# Nanobody variants against a Rhodopseudomonas toxin

Target, a toxin from Rhodopseudomonas: MAHNRRISPKARVDLDAIWSFIAADSEKAADAMIEQITAAFAMLTDNPNAGRLRPEISAAVRSFPVKRYLIFYVAEASGIKIIRVLHGRQDRSRQDLAP

Starting nanobody, numbered sequentially along the chain: QVQLQESGGGLVQAGGSLRLSCAASGRTSSIPSSGWYRQAPGKEREFVATINVVGSTNYADSVKGRFTISRDNAKNTVYLQMNSLKPEDTAVYYCAASPRYRPRYGEPPPSYMDYWGQGTQVTVSS

The two are predicted to dock like this:
Amino acid sequence: MAHNRRISPKARVDLDAIWSFIAADSEKAADAMIEQITAAFAMLTDNPNAGRLRPEISAAVRSFPVKRYLIFYVAEASGIKIIRVLHGRQDRSRQDLAP
Amino acid sequence: QVQLQESGGGLVQAGGSLRLSCAASGRTSSIPSSGWYRQAPGKEREFVATINVVGSTNYADSVKGRFTISRDNAKNTVYLQMNSLKPEDTAVYYCAASPRYRPRYGEPPPSYMDYWGQGTQVTVSS
């Protein structure tokens, strides 16, 4: 069971909100964005050190960009945990990034 | 092109349990929504449960608390654990999938799904 991927409840809400925001203009574009973000989850599961360390948030949290969004995650012994997925202008809210 | 194949159906006594599996093959990287539907003789195909690519789930009221949908991304397989089965759960169960992500829909109708398996019979005897 190496390379497990866990998505936090808050990250699920984040993805639903991202989809809904884009889908107001185009459902096809919204679906494509979710696909890009979830493809990055798979890549990060295989490459957990690919994201930039964010010590201002916590010692273990990393971020990885996908278009205008940042994936916040931590490496775990058996994979990764996705903490949040936020628009780049929203990542300053460190209170929402606690594991 | 995505192919879906159900397994795990059968005959079970009321109160019993079954676990259905839905294996996906083909272009499985484009399946953000999966679900289970069922059709009893003489009735319309009805929603049972859905799971999306990020793990959010929904259930028909008639199965909440008894059925659990889950997925194994490594195996491209979706499961339906059915506990406390009742005779009214008797139906052909169909696995379904859609390339469309829908975060807030309650019970997507069958027309929402683009890919379907051939179905597996579940029969619950009293």

All structures and binding effects here are computed predictions, and none comes from an experiment.

## R104S

Judged against the starting design, the first incumbent, R104S confers no appreciable change in predicted binding. Arg104, in the binder's CDR3, has no lasting contact with the target, whereas serine hydrogen-bonds to the target's helical Asp16. The new bond may only repay the cost of taking both groups away from water. The edit is not kept.

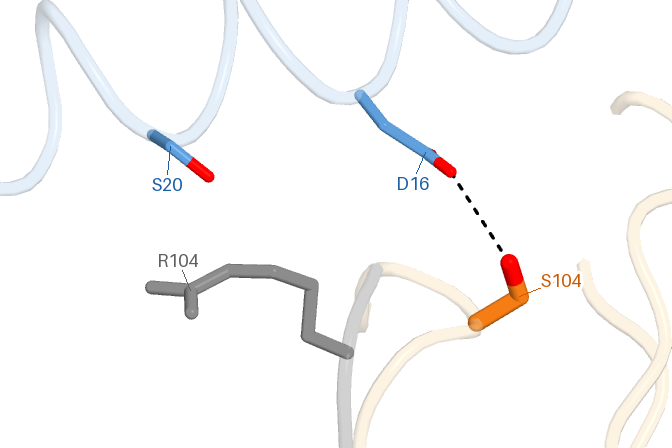
R104S beside target Asp16 and Ser20, with the old side chain in gray, the new one in orange and target residues in blue. Each close-up shows one of several predicted models, with close polar atoms joined by dashes; only those that persist from model to model count as bonds in the text.

## S56K

Following S56K, the complex shows impaired predicted binding. Ser56 in the binder's CDR2 just grazes target Arg12 and Asp16, and with lysine there the binder cannot be placed reliably. A positive charge near Arg12 may cost more than a pairing with Asp16 could return. The incumbent stands.

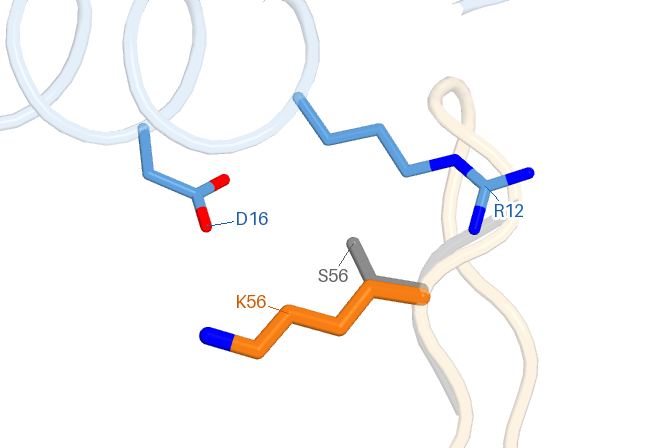
S56K laid onto the earlier design's pose, with target Arg12 and Asp16.

## Y101W

After Y101W, predicted affinity for the target is reduced. The binder's CDR3 Tyr101 hydrogen-bonds to target Asp16, rests against Trp19 and Ile34, and makes a backbone hydrogen bond to Asp31. The tryptophan candidate has no dependable binding geometry. Its ring is larger and lacks the hydroxyl, so it probably cannot reproduce this mix of packing and polar contact. Tyrosine stays.

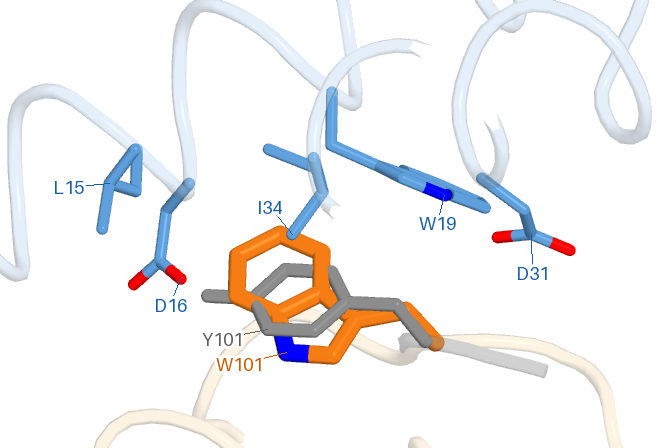
Y101W among target Leu15, Asp16, Trp19, Asp31 and Ile34.

## V54E

With V54E, modelled binding deteriorates. Val54 in the binder's CDR2 lies against the target's strand residue Ile7 and helical Leu15, with a backbone hydrogen bond to Arg12. Where the glutamate candidate would sit is uncertain, but burying a carboxylate against these hydrophobic side chains is a likely penalty. The edit is dropped.

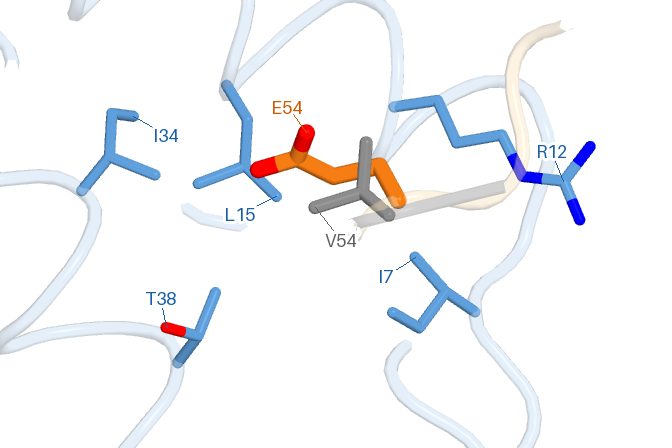
V54E laid onto the earlier design's pose, with target Ile7, Arg12, Leu15, Ile34 and Thr38.

## P32L

The P32L candidate is predicted to bind far more avidly than the incumbent. Pro32 in the binder's CDR1 makes no persistent contact, while leucine settles against Asp31, Ile34 and Glu35 on a target helix. Its longer, nonpolar side chain plausibly covers Ile34 and the carbon portions of the two acids, and removing proline may also free the loop. This candidate becomes the incumbent.

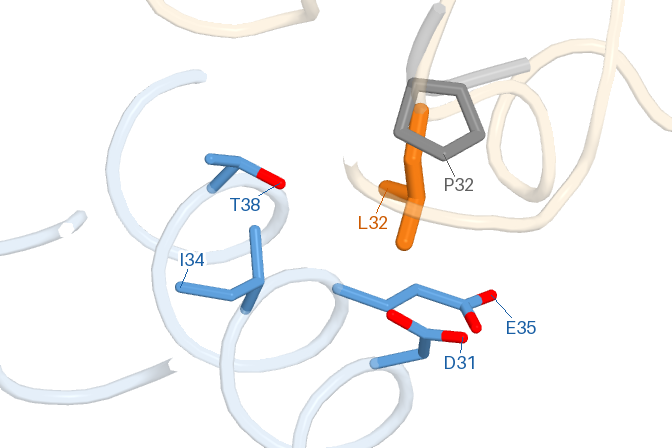
P32L with target Asp31, Ile34, Glu35 and Thr38.

## S56W and Y112S

Together, S56W and Y112S have a favorable computed effect on binding. Where the binder's Ser56 only brushes target Arg12, tryptophan spreads over Arg12, Val13 and Asp16 and hydrogen-bonds to Asp16. An indole suits such a surface, offering both a broad face and an NH donor. Binder position 112, in CDR3, has no stable contact before or after.

Elsewhere, binder Arg100 gains a salt bridge with target Asp31, and binder Val54 loses its packing against target Ile7. The contacts point toward Trp56, but this candidate cannot separate the edits. Both are carried forward.

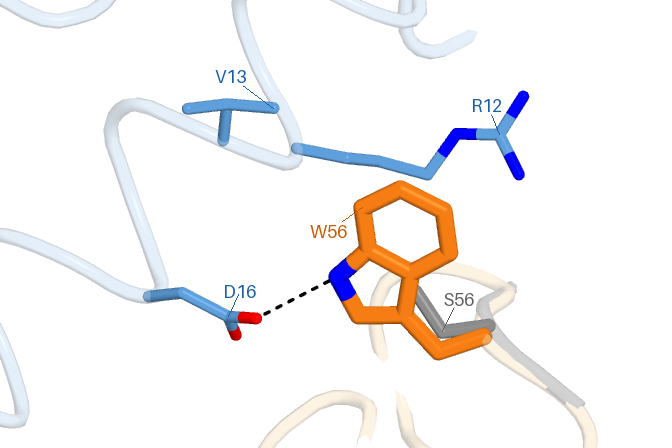
S56W with target Arg12, Val13 and Asp16.

## P103R

Judged against the incumbent, P103R confers greatly diminished predicted binding. The binder's CDR3 Pro103 sits against target Trp19, whereas arginine lies against target Asp31 and the pose shifts. Binder Leu32 leaves target Asp31 and Glu35, and binder Val53 loses its backbone hydrogen bond to target Arg5.

Binder Arg27 gains a salt bridge to target Asp46, and binder Ser29 and Ile31 gain backbone hydrogen bonds to Arg5, apparently without compensating. Proline's compact ring probably both fits Trp19 and shapes the loop, and it is retained.

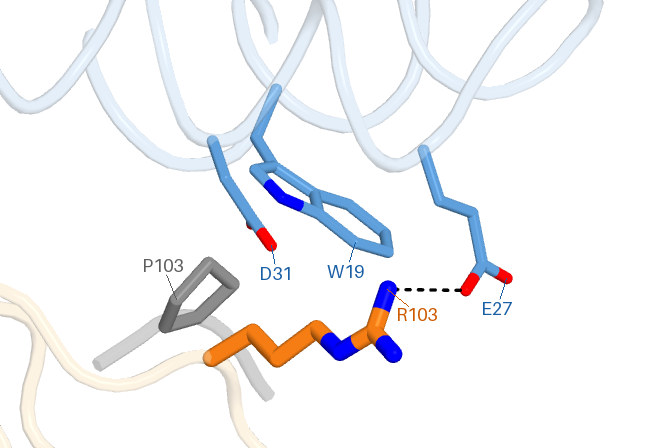
P103R with the old binder laid onto the new pose, showing target Trp19, Glu27 and Asp31.

## G55D

Following G55D, the complex shows essentially unchanged predicted binding. Gly55 in the binder's CDR2 has only marginal contact with target Arg12, and aspartate forms a salt bridge with Arg5 on the target's strand. Binder Val54 and Tyr101 also gain packing against target Ile7 and Asp16, respectively. Desolvating the charge or losing glycine's flexibility may offset these additions. The incumbent is unchanged.

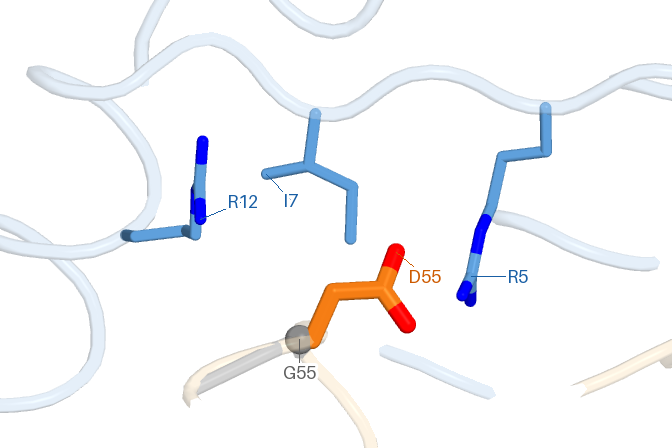
G55D with target Arg5, Ile7 and Arg12.

## V54I and R104G

After V54I and R104G, predicted affinity is reduced. The binder's Ile54 keeps valine's packing against target Arg12 and Leu15, reaches Ile7, and adds a backbone hydrogen bond to Arg12. Binder Gly104 preserves the backbone hydrogen bond that Arg104 makes to target Asp16 in the incumbent. These contacts do not explain the decline, and neither edit can be blamed alone. Both are dropped.

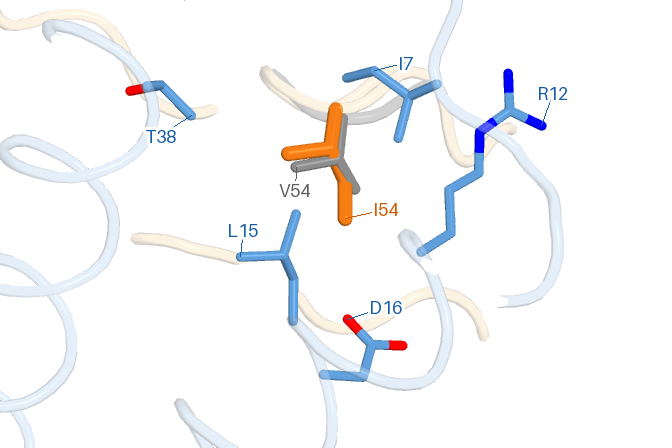
V54I with target Ile7, Arg12, Leu15, Asp16 and Thr38.

## Y101H

With Y101H, modelled binding deteriorates sharply. Histidine keeps the contact with target Trp19 and the backbone hydrogen bond to Asp31, but loses tyrosine's bond to Asp16 and its packing against Ile34. The pose shifts, separating binder Val53, Val54 and Trp56 from their contacts with target Arg5, Arg12 and Val13, respectively. The smaller ring seems unable to span the site, with consequences reaching CDR2. Tyr101 remains.

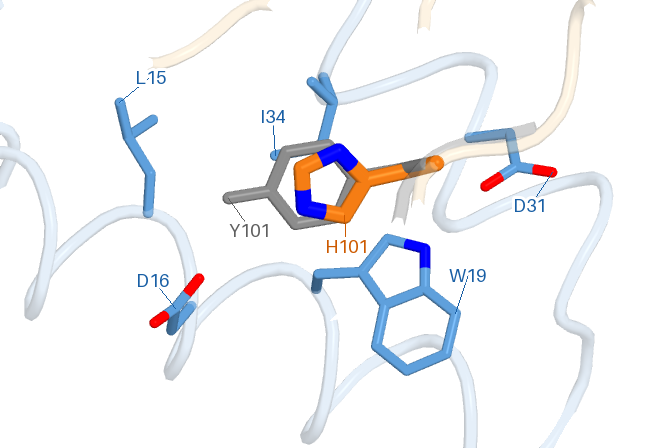
Y101H with target Leu15, Asp16, Trp19, Asp31 and Ile34.

## P99Y

The P99Y candidate is expected to bind about as well as the incumbent. At this position in the binder's CDR3, proline and tyrosine alike only skim target Asp31. The aromatic ring finds no new partner, which is consistent with a position at the margin of the interface. The edit is not adopted.

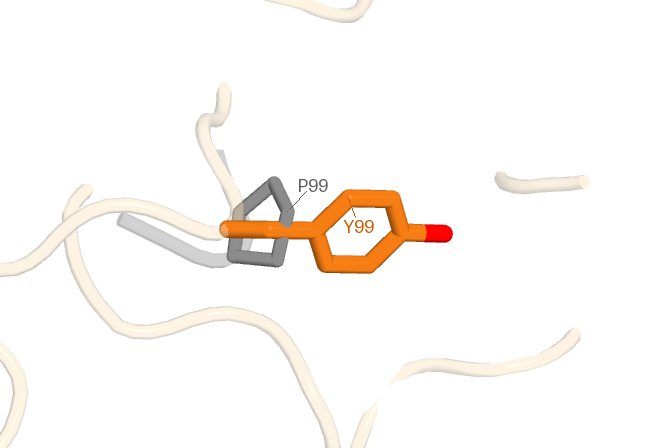
P99Y, with no target residue close enough to be drawn.

## V53Y and W56L

The computed effect of V53Y with W56L is strongly unfavorable for binding. In the incumbent's CDR2, Val53 makes a backbone hydrogen bond to target Arg5 and leans on Thr38, while Trp56 covers target Arg12, Val13 and Asp16 and hydrogen-bonds to the last. The candidate yields no trustworthy complex. Tyrosine may crowd Thr38, and leucine lacks the indole's breadth and donor, but their separate contributions are unknown. Neither is kept.

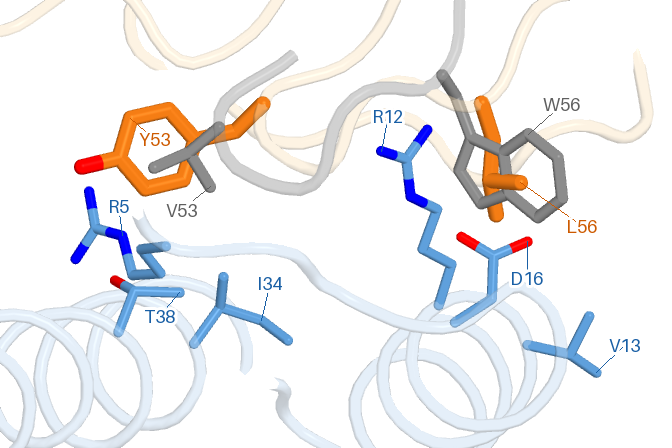
V53Y and W56L with target Arg5, Arg12, Val13, Asp16, Ile34 and Thr38.

## R100P

Relative to the incumbent, R100P confers much weaker predicted binding. Arg100 in the binder's CDR3 forms salt bridges with the target's helical Glu27 and Asp31, and the proline candidate cannot be positioned with confidence. Proline has no charge to offer this acidic patch and may also distort the backbone next to binder Tyr101. Arginine stays.

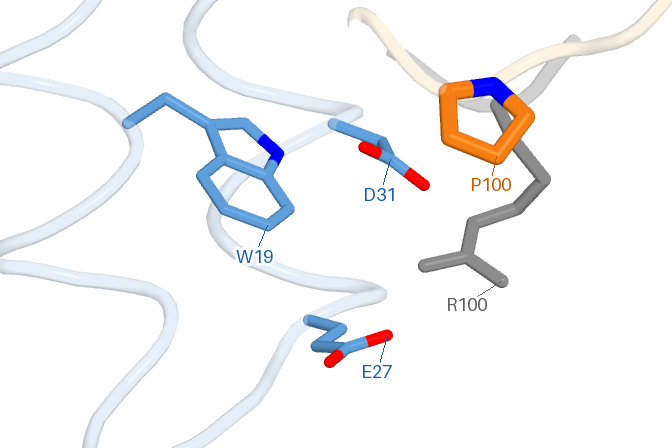
R100P laid onto the earlier design's pose, with target Trp19, Glu27 and Asp31.

## L32V and V54I

Following L32V and V54I, the complex shows severely impaired predicted binding. Binder Val32 contacts target Thr38 in place of leucine's partners, Asp31 and Glu35. Binder Ile54 retains target Leu15, adds Thr38, and exchanges packing against Arg12 for a backbone hydrogen bond.

The pose shifts, so that binder Val53 loses its backbone bond to target Arg5 and binder Trp56 comes off target Arg12 and Val13. The shorter side chain at 32 may seat the binder differently, although V54I could also contribute. Both edits are discarded.

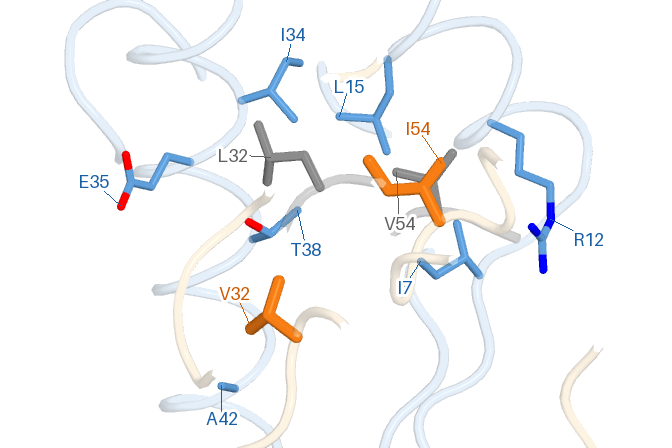
L32V and V54I with target Ile7, Arg12, Leu15, Ile34, Glu35, Thr38 and Ala42.

## Y101K

After Y101K, predicted affinity is greatly reduced. Lysine still lies against target Trp19 and forms a salt bridge with Asp31, but the binder adopts a different pose. Tyrosine's hydrogen bonds to target Asp16 and Asp31 are gone, as is its packing against Ile34. A flexible, charged chain appears to be a poor substitute for a rigid ring with a polar tip. The incumbent stands.

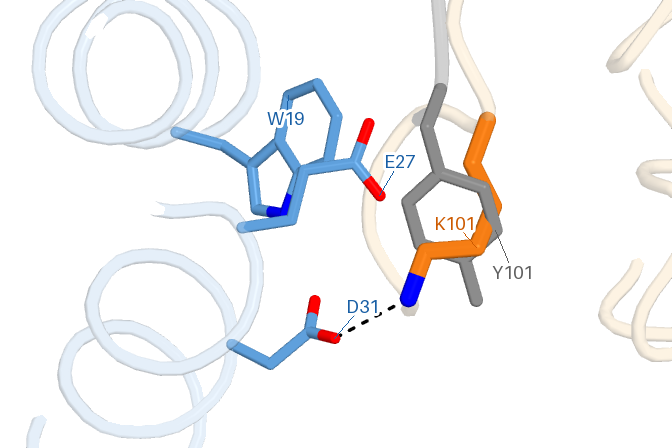
Y101K with the old binder laid onto the new pose, showing target Trp19, Glu27 and Asp31.

## G106V

With G106V, modelled binding improves. Neither glycine nor valine at this position in the binder's CDR3 holds a contact with the target, so the contacts do not account for the gain. One possibility is that the branched side chain restricts the loop and steadies the nearby binding residues. The edit joins the incumbent.

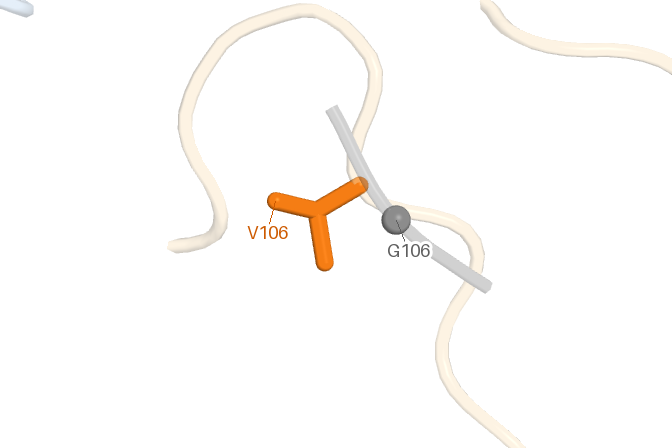
G106V, with no target residue near enough to be drawn.

## W56S

The W56S candidate is predicted to bind less avidly than the incumbent. The restored serine scarcely reaches target Arg12, giving up tryptophan's packing against Arg12 and Val13 and its hydrogen bond to Asp16. Binder Val53 loses its backbone bond to target Arg5, and binder Val54 trades packing against target Arg12 for Ile7.

Binder Arg104 gains a salt bridge to Asp16, and the binder's framework Arg71 is no longer close to the similarly charged Arg5, but these changes seem insufficient. This reversion isolates position 56 and supports a contribution from tryptophan itself, which is retained.

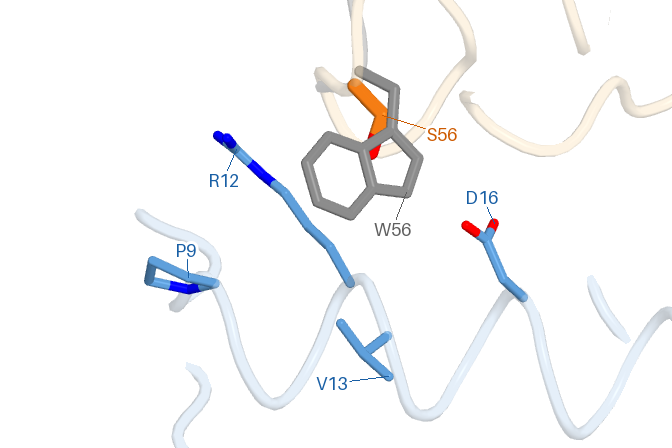
W56S with target Pro9, Arg12, Val13 and Asp16.

## W56D

W56D has a strongly unfavorable computed effect on binding. Aspartate forms a salt bridge with target Arg12 but sits near the negative charge of target Asp16, and the indole's packing and hydrogen bond disappear. Binder Val54 regains target Ile7. Repulsion added to lost surface coverage could explain why aspartate fares worse than serine. The edit is dropped.

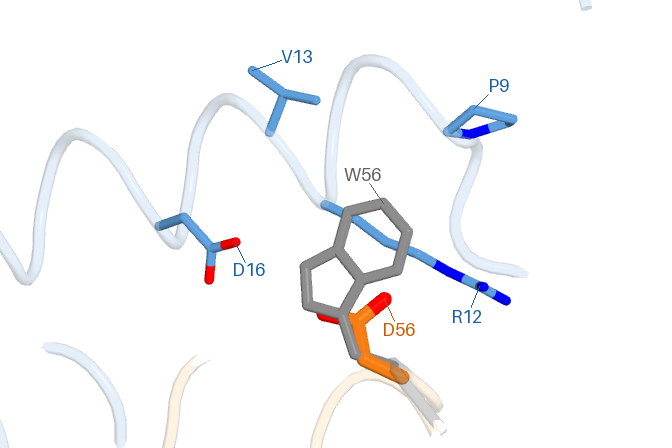
W56D with target Pro9, Arg12, Val13 and Asp16.

## P32L, S56W, G106V and Y112S combined

The best design overall carries P32L, S56W, G106V and Y112S. It is predicted to bind far better than the starting nanobody, and its interface is modelled with confidence.

Final sequence: QVQLQESGGGLVQAGGSLRLSCAASGRTSSILSSGWYRQAPGKEREFVATINVVGWTNYADSVKGRFTISRDNAKNTVYLQMNSLKPEDTAVYYCAASPRYRPRYVEPPPSSMDYWGQGTQVTVSS

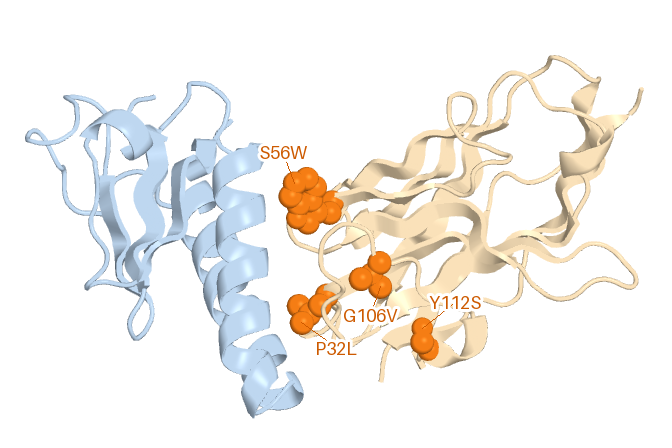
The whole final complex, with the target in pale blue, the binder in pale orange and side chains that differ from the start as orange spheres.

The predictions favor a binder that covers the target's helical surface with well-fitted nonpolar and aromatic side chains. In CDR1, that means leucine at 32, against target Asp31 and Glu35. In CDR2, it means tryptophan at 56, covering target Arg12 and Val13 while hydrogen-bonding to Asp16. Compact valines at binder positions 53 and 54 meet target Thr38 and Leu15 and make backbone hydrogen bonds to Arg5 and Arg12, although larger uncharged replacements appear only alongside other edits.

In CDR3, the predictions favor arginine at 100 for target Glu27 and Asp31, tyrosine at 101 to link target Asp16, Trp19, Asp31 and Ile34, and proline at 103 against Asp16 and Trp19. Binder Arg104 contributes a backbone hydrogen bond to Asp16. Valine is preferred to glycine at 106 despite having no lasting target contact, while the separate value of binder Ser112 is unknown.

The predictions disfavor an acid at binder position 54, either charge at 56, proline at 100, arginine at 103, and tryptophan, histidine or lysine at 101. An added salt bridge or hydrogen bond is not enough to improve predicted binding, especially when it comes at the expense of packing or moves the binder from its pose.